The starting design was a nanobody (VHH) of 122 residues, set against the LytR/CpsA/Psr regulator C-terminal domain-containing protein of an unclassified Pseudonocardia. It sat with its CDR2 loop between a helix and a strand of the target.

Target sequence: MQVVNASSRSGLAGEVSETLNSLGFDVGEPESADQPTTETVIRFSPDQAAAAEVLRATVPSASEVPDPGSTNVLQLVLGQSFDDVVRAPSEPIALAAPTTEASAEPAVTCT

Starting design: QVQLVESGGGSVQPGESLRLSCQASGRSFDRYTLAWYRQAPGKQRELVARIGIIGLLLYGDSAWGRFTISRDNTRNTVYLQMTSLNVEDTAVYYCNGREWDPDTYKYLDEYWGRGTQVTVSS

The predicted pose of the binder on its target:
């Protein structure tokens, strides 16, 4: 997923990205929008709808905005309306939770 | 090196409010991510709330809707305003600080206070 700073506040996307990483989200490098926006939104493709719901629970001020023509898109856009609040989920987000695969050892030892 | 000293703990009745304070000594308070944790007898320590360097707020489930974390960098102090307290909030509350290095995007040393007791009982 990606965090985009559209709030004009320096460093916000970086701190949000670090916080979401600590909660188990796989967050890429933070980005800045060319222009500030008002709304805080979660933009997502249909294949990311479940992840968008989890993200919405974690960032309650965000509105969900579907992107039906895309795939593999999950984006948190921090607008001027962002209230600076993140909620820790009751269950950690499991990025690499194994289902029964035998190849998990190399991924654990290579970090 | 930083020292953290909690205050404001005490005994209250259910439904009452309490404000905890944590005074930091040392340099560069404005580079610290600050948090409150709590530990009830026989339970694991849990995150209550965290406030980042630019003011990003993270609340755990135990705090959601009832507790507010804030900081005052001019007084080197972090606060936890607790409202609607219940008996399950009885715990030792610990102040926590982690220095953030903006150049390497890594946390440095972590510091803990010795804790302040909060007791909620009728």
């Amino acid at each position: 997923m990606q965090v985009v700073n559209a709030s004009s506040r320096s460093g916000l996307a970086g701190e949000v990205s670090e916080t979401l990483n600590s909660l188990g989200f796989d967050v890429g490098e933070p980005e800045s929008a060319d222009q500030p926006t008002t709304e805080t939104v979660i933009r997502f493709s249909p294949d990311q709808a479940a992840a968008a719901e989890v993200l919405r629970a974690t960032v309650p001020s965000a509105s969900e905005v579907p992107d039906p023509g895309s795939t593999n898109v999950l984006q948190l856009v921090l607008g001027q309306s962002f209230d600076d609040v993140v909620r820790a989920p009751s269950e950690p987000i499991a990025l690499a939770a194994p289902t029964t695969e035998a190849s998990a050892e190399p991924a654990v030892t290579c970090t | 090196q930083v020292q953290l000293v909690e205050s404001g703990g005490g005994s209250v009745q259910p439904g009452e409010s309490l404000r905890l304070s944590c005074q930091a000594s040392g340099r560069s308070f404005d580079r610290y991510t600050l948090a409150w944790y709590r530990q009830a007898p026989g339970k694991q320590r849990e995150l209550v709330a965290r406030i980042g360097i630019i003011g990003l707020l993270l609340y755990g489930d135990s705090a959601w809707g009832r507790f507010t974390i804030s900081r005052d960098n001019t007084r080197n102090t972090v606060y936890l305003q607790m409202t609607s307290l219940n008996v399950e909030d009885t715990a030792v509350y610990y102040c926590n600080g982690r220095e953030w290095d903006p150049d390497t995007y890594k946390y440095l040393d972590e510091y803990w206070g010795r804790g302040t007791q909060v007791t909620v009982s009728s």

All structures and effects described here came from computational prediction, and none was confirmed by experiment. Residues are numbered sequentially along each chain, without an antibody numbering scheme.

Along the target's helix, binder residues Ile53, Ile54 and Leu56 made backbone hydrogen bonds to Glu15. The binder's Arg50 formed a salt bridge with Glu18 and a hydrogen bond to Thr19, while Tyr107 of CDR3 also bonded to Glu18. Along the strand, binder Leu57 and Tyr59 paired backbone to backbone with the target's Asp84, Val86 and Ala88, and the side chains of Leu56 and Leu58 lay between strand and helix. From the binder's framework, Asp61 formed a salt bridge with Arg87, and Trp64 rested against Pro60, Val85 and Arg87. This was the first working design, the reference for each mutant until another replaced it.

Leu57Val + Leu58Gln + Tyr59Lys, applied to this binder, yielded a much looser predicted binder of the target. The backbone pairing from CDR2 positions 57 and 59 survived, as did their contacts with the target's Val85. Gln58, however, lost the contacts leucine had made with Val86 and Arg87, and the binder's Leu56 lost its hold on Thr19 and Val86 and its backbone bond to Glu15. A polar amide may have suited this greasy surface poorly, although the three mutations could not be judged separately. The starting design was kept.

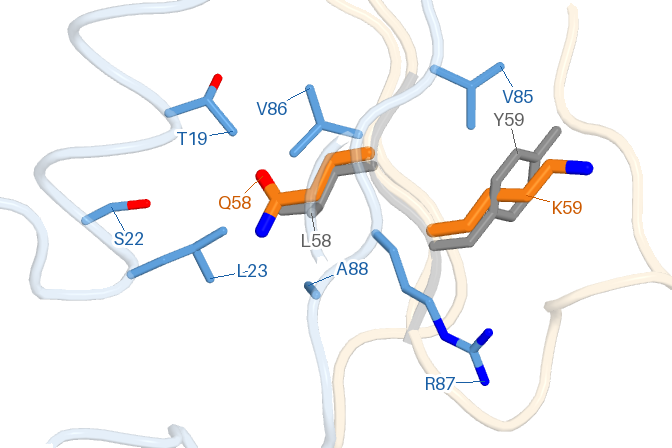
Leu58Gln and Tyr59Lys near target residues Thr19, Val85, Val86, Arg87 and Ala88, with old side chains in gray, new ones in orange and the target's residues in blue. Dashes in these pictures mark polar contacts in a single prediction; the discussion ignores those that don't recur across predictions.

Leu56Tyr + Leu58Thr, when placed in the working design, seemed highly unfavorable to predicted binding. The two leucines had both touched the target's Thr19 and Val86, and without them the nanobody could not be placed reliably. A tyrosine ring might have crowded the gap between helix and strand, or threonine might have left it underfilled. Neither mutation was retained.

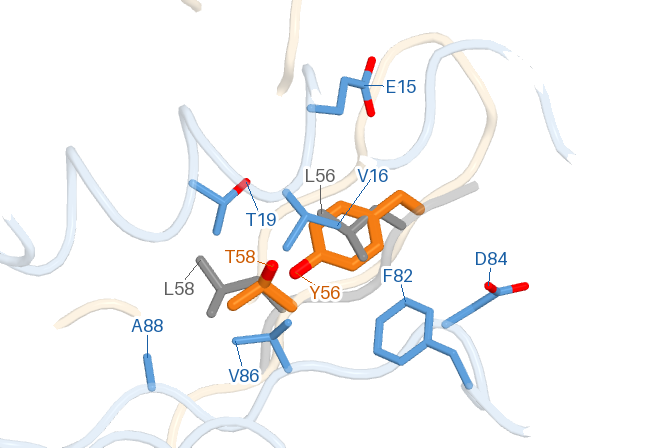
Leu56Tyr and Leu58Thr with target residues Glu15, Val16, Thr19, Phe82, Val86 and Ala88.

The Tyr105Phe mutant showed essentially unchanged binding in the prediction. This CDR3 residue made no lasting contact with the target either with or without its hydroxyl, so there was presumably little to gain or lose. Tyr105 stayed.

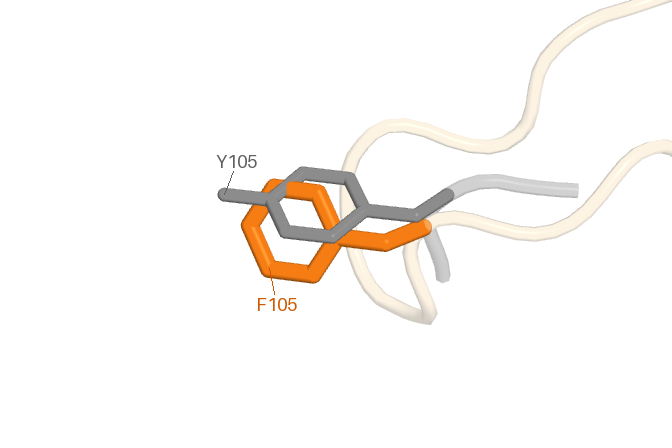
Tyr105Phe, with no target residue near enough to be drawn.

For the Leu56Ser + Trp100Asn mutant, predicted binding to the target improved. Serine gave up leucine's contacts with the target's Val16, Thr19, Phe82, Asp84 and Val86, but added a hydrogen bond to Glu15. Nearby, the binder's Gly55 gained a backbone bond to Glu15 and Ile54 one to Arg9, while Arg50 lost its bond to Thr19. Position 100, in CDR3, had no persistent contact before or after. A smaller residue at 56 may have let the loop settle into better hydrogen bonding, but neither mutation was tested alone. The pair became part of the working design.

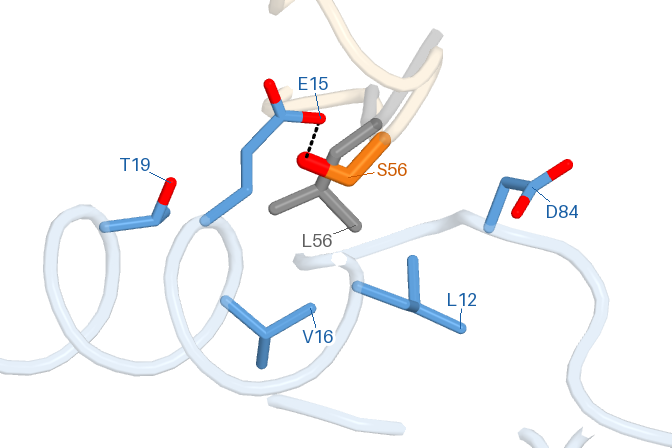
Leu56Ser, with the old binder laid onto the new pose, beside target residues Leu12, Glu15, Val16, Thr19 and Asp84.

Predicted affinity for the Ser56Ile mutant went up. Where serine had touched only Glu15, isoleucine also reached the target's Leu12, Val16, Thr19, Phe82 and Asp84, and it kept the backbone bond to Glu15. The binder's Arg50 recovered its bond to Thr19, though Ile54 let go of Arg9. A compact, branched hydrocarbon apparently filled this largely nonpolar pocket well enough to outweigh the lost hydrogen bonds. Ile56 was carried forward.

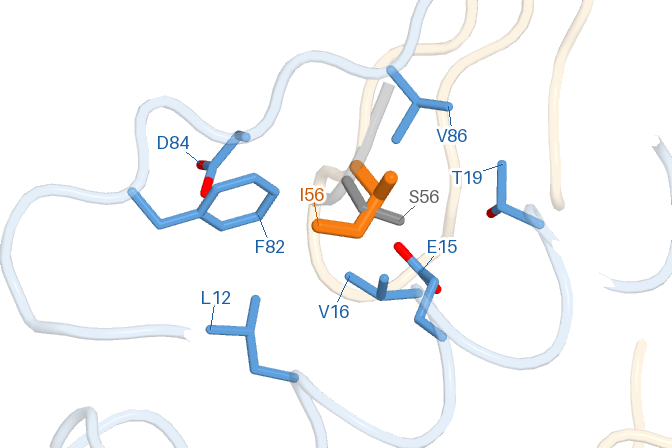
Ser56Ile among target residues Leu12, Glu15, Val16, Thr19, Phe82 and Asp84.

Ile56Lys yielded a far looser binder of the target, as modelled. Isoleucine's well-defined seat gave way to a complex with no dependable arrangement. Lysine might look attractive beside the target's Glu15 and Asp84, but the pocket was also lined by Leu12 and Val16, and burying a long, charged side chain there was probably costly. Ile56 remained.

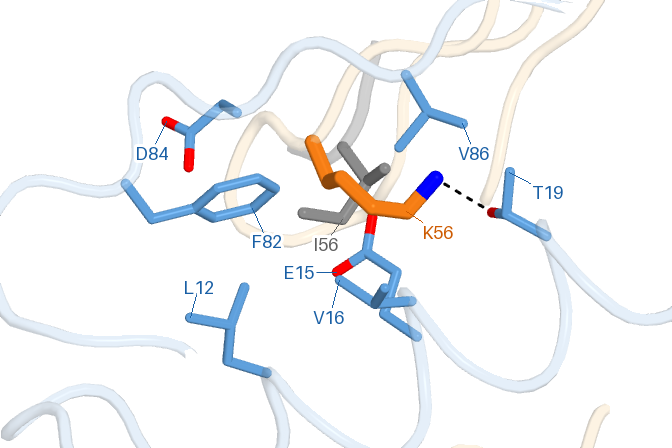
Ile56Lys with target residues Leu12, Glu15, Val16, Thr19, Phe82 and Asp84.

It seemed that Thr33Ile + Arg98Gln + Asn100Trp was favorable to predicted binding. None of these binder positions had been in steady contact with the target. Now the restored Trp100 lay against Glu18, Ile33 of CDR1 grazed the same residue, and Tyr107 regained close contact with it, while Gln98 of CDR3 made no lasting contact. Glutamate has a nonpolar stem beneath its charge, and covering that stem may have helped, though no single mutation could be credited. All three entered the working design.

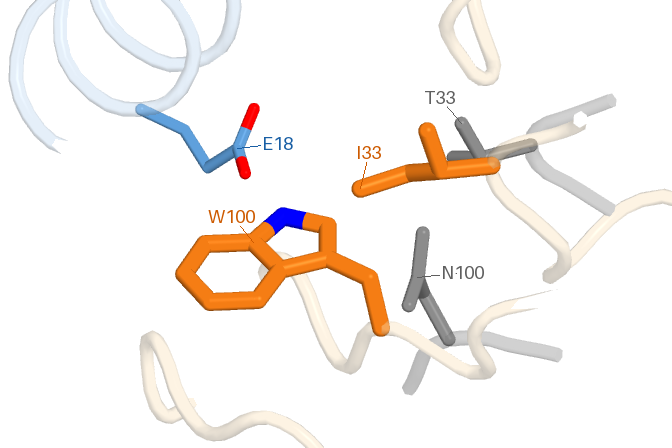
Asn100Trp and Thr33Ile around the target's Glu18.

The Tyr107Ile mutant showed poorer predicted binding. Tyrosine had offered the target's Glu18 both a hydrogen bond and a flat ring to lean on, whereas isoleucine only brushed it. The nanobody shifted, and its Ile56 lost contact with Thr19. This suggested that Tyr107 helped steady the whole arrangement, and it was kept.

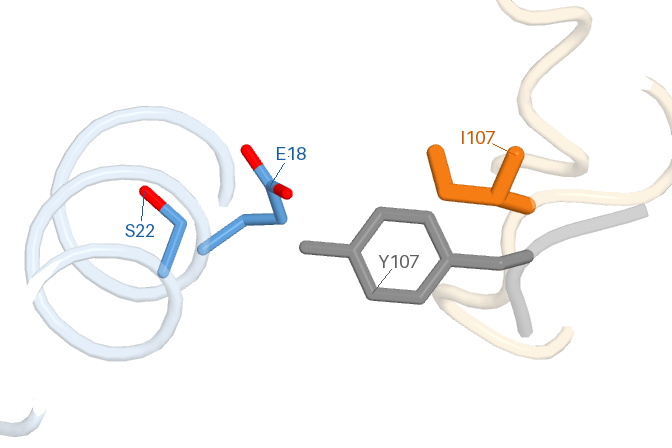
Tyr107Ile beside target residues Glu18 and Ser22.

For the Ile56Val + Leu57Met + Leu58Ile mutant, binding was predicted to persist about unchanged. Val56 still touched the target's Glu15, Val16 and Thr19, but no longer Leu12 or Asp84. Met57 kept the backbone pairing while leaning on Asp84 in place of Val85, and Ile58 retained leucine's contacts apart from Arg87. This stretch of CDR2 appeared to tolerate exchanges among similar hydrophobic residues. With no gain, the working design stood.

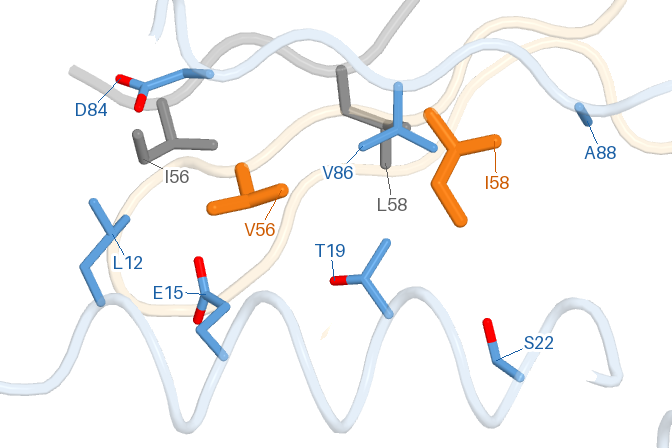
Ile56Val and Leu58Ile with target residues Leu12, Glu15, Thr19, Asp84, Val86 and Ala88.

Predicted affinity for the Ile33Ser + Arg50Tyr + Ile56Tyr mutant went down sharply. No trustworthy placement emerged, so new contacts could not be read. The mutations removed the arginine that paired with the target's Glu18, took away Ile33's light touch on that residue, and again put a bulky ring at 56. Both mutants carrying Tyr56 had fared badly, but each had other changes too. This set was discarded.

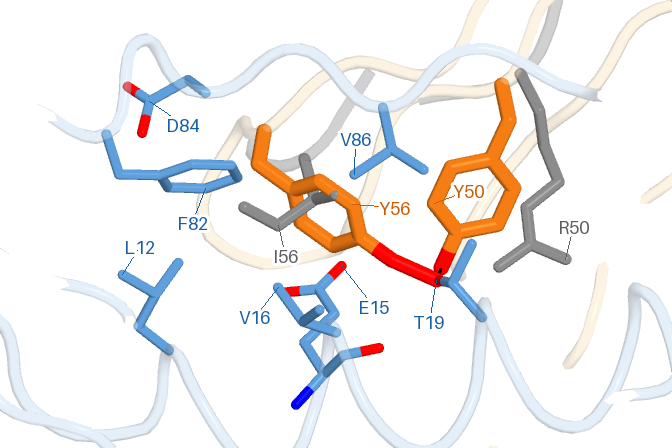
Ile56Tyr and Arg50Tyr with target residues Leu12, Glu15, Val16, Thr19, Phe82 and Asp84.

Ile56Gln, applied to the working design, yielded what was predicted to be a much looser binder. Glutamine made new hydrogen bonds to the target's Thr19 and the backbone of Asp84, but lost Leu12. Elsewhere in the binder, Arg50 lost its salt bridge to Glu18 and Gly55 its backbone bond to Glu15. Since little serine had been tolerated here, the trouble was probably length combined with polarity, and the new bonds evidently did not repay the disturbance. Isoleucine was retained.

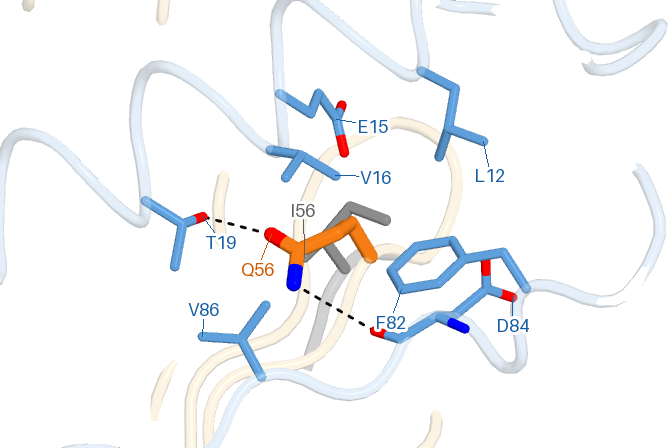
Ile56Gln among target residues Leu12, Glu15, Val16, Thr19 and Asp84.

Gly52Ser + Ile53Asn + Tyr107His appeared unfavorable to binding in the prediction. His107 preserved tyrosine's kinds of contact with the target's Glu18, and Ser52 added a hydrogen bond to Glu15, which glycine had only skimmed. However, binder positions 53, 54 and 55 all lost their backbone bonds to Glu15, and Ile56 drew away from Leu12. The disrupted CDR2 tip was a plausible cause, though the responsible mutation was not isolated. None was adopted.

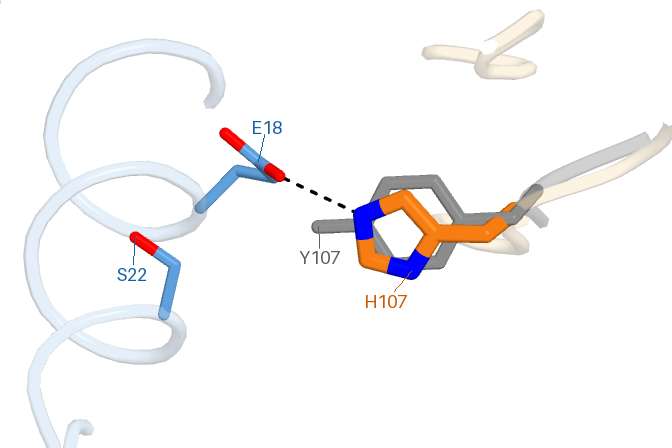
Tyr107His beside target residues Glu18 and Ser22.

The Ile33Gly + Ile53Thr mutant showed poorer computed binding. Thr53 kept the backbone bond to the target's Glu15 and added another hydrogen bond to it. Gly33 had no side chain to reach Glu18, and the binder also lost the Tyr107 bond to Glu18 and the Ile56 contact with Thr19. A looser hold on the helix may have outweighed the local gain, and the working design was left as it was.

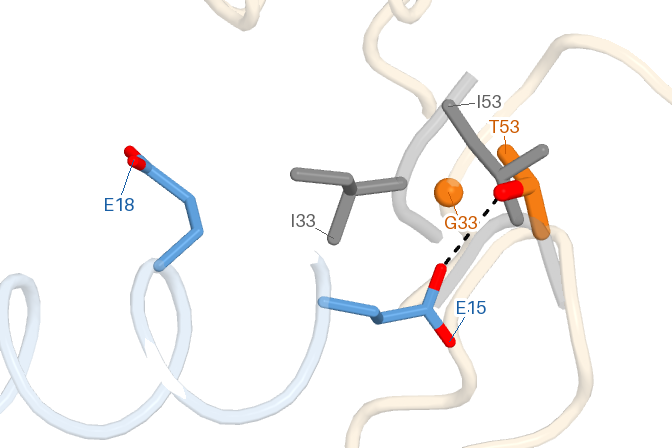
Ile53Thr and Ile33Gly with target residues Glu15 and Glu18.

For the Gly52Asn mutant, modelled binding probably persisted unchanged. Where glycine had made only glancing contact, asparagine bonded to the target's Glu18, Thr19 and the backbone of Glu15, and the binder's Trp100 gained a bond to Glu15. In exchange, Arg50 lost its bond to Thr19, and Ile53 and Ile54 lost their backbone bonds to Glu15. One polar network seemed to have replaced another of similar worth, so Gly52 stayed.

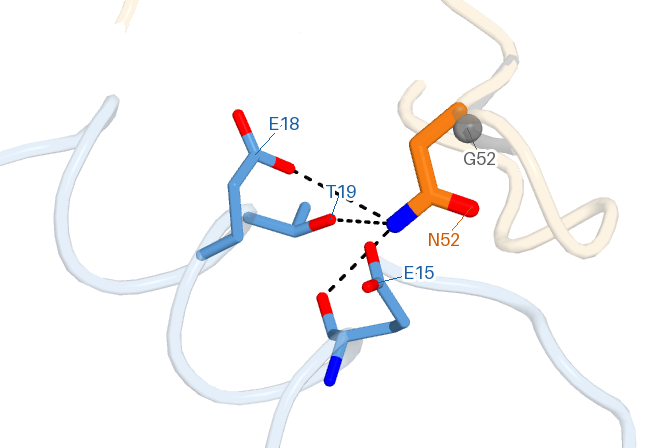
Gly52Asn with target residues Glu15, Glu18 and Thr19.

Predicted affinity for the Tyr59Asn + Tyr105Arg + Tyr107Asp mutant fell steeply. Asn59 preserved the backbone pairing but no longer covered the target's Val85. Arg105 lost the contact with Pro30 that Tyr105 had by then acquired, and Asp107 abandoned Glu18, whose like charge would be expected to repel it. The loss at 107 agreed with the Tyr107Ile result, although all three mutations may have contributed. The tyrosines were kept.

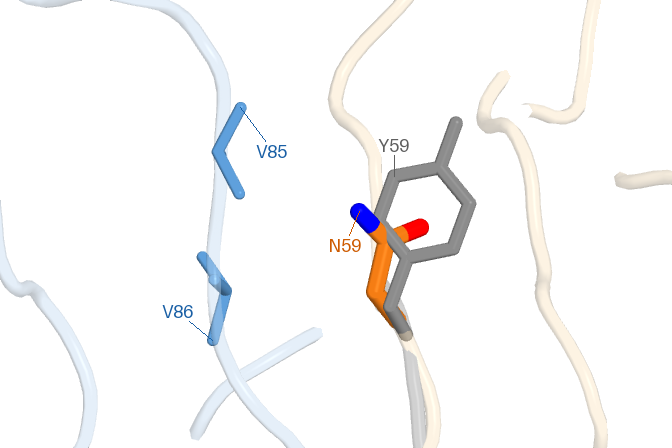
Tyr59Asn beside target residues Val85 and Val86.

Gly55Ile + Ile56Ala + Tyr59Glu yielded a far looser predicted binder of the target. The nanobody found no reliable position, so the explanation could only be conjecture. Isoleucine may have strained the loop where Gly55 bonded to the target's Glu15, alanine offered less to fill the pocket, and glutamate put a charge where tyrosine had covered Val85. These mutations were dropped.

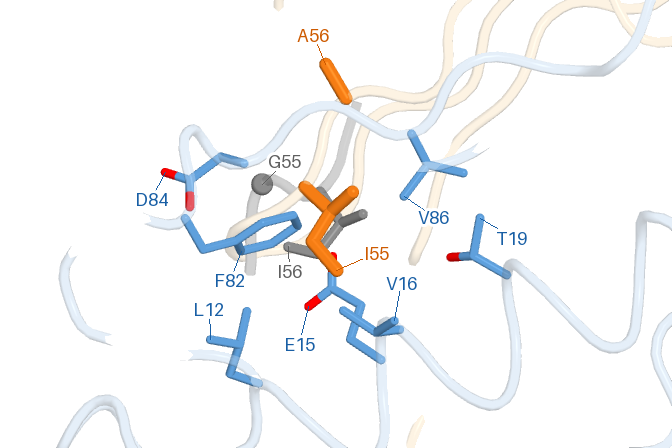
Ile56Ala and Gly55Ile with target residues Leu12, Glu15, Val16, Thr19, Phe82 and Asp84.

The best design overall was therefore the one formed by adding Thr33Ile + Arg98Gln + Asn100Trp. With position 100 back at tryptophan, it differed from the start by Thr33Ile + Leu56Ile + Arg98Gln. It was predicted to bind far better than the starting design, and its interface was modelled with confidence.

Final design: QVQLVESGGGSVQPGESLRLSCQASGRSFDRYILAWYRQAPGKQRELVARIGIIGILLYGDSAWGRFTISRDNTRNTVYLQMTSLNVEDTAVYYCNGQEWDPDTYKYLDEYWGRGTQVTVSS

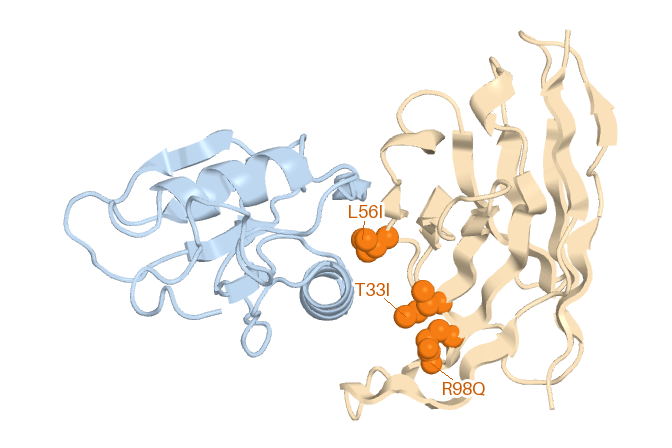
The whole final complex, with the target in pale blue, the binder in pale orange and the side chains that differ from the start as orange spheres.

The predictions favored a binder that held the target's helix and strand together through CDR2. At binder position 56, facing Leu12, Val16 and Thr19, they favored a compact hydrophobic side chain. Isoleucine outdid serine, valine was tolerated alongside other conservative changes, and lysine and glutamine were strongly disfavored, as were both combinations containing tyrosine. Along the strand, they favored backbone pairing from 57 and 59, with leucine or isoleucine at 58 over Val86 and tyrosine at 59 over Val85, although those side chains were only varied in groups. The framework's Asp61 and Trp64 met Arg87 at both start and finish but were never mutated.

On the helix, the favored arrangement had the backbone of binder residues 53 to 56 bonding to Glu15, and Glu18 enclosed by the positive Arg50, the hydrogen-bonding ring of Tyr107, and the nonpolar Trp100 and Ile33. The predictions argued against long polar or charged residues in the pocket, against giving up a hydrogen-bonding ring at 107, and against adding hydrogen bonds that displaced those already in place.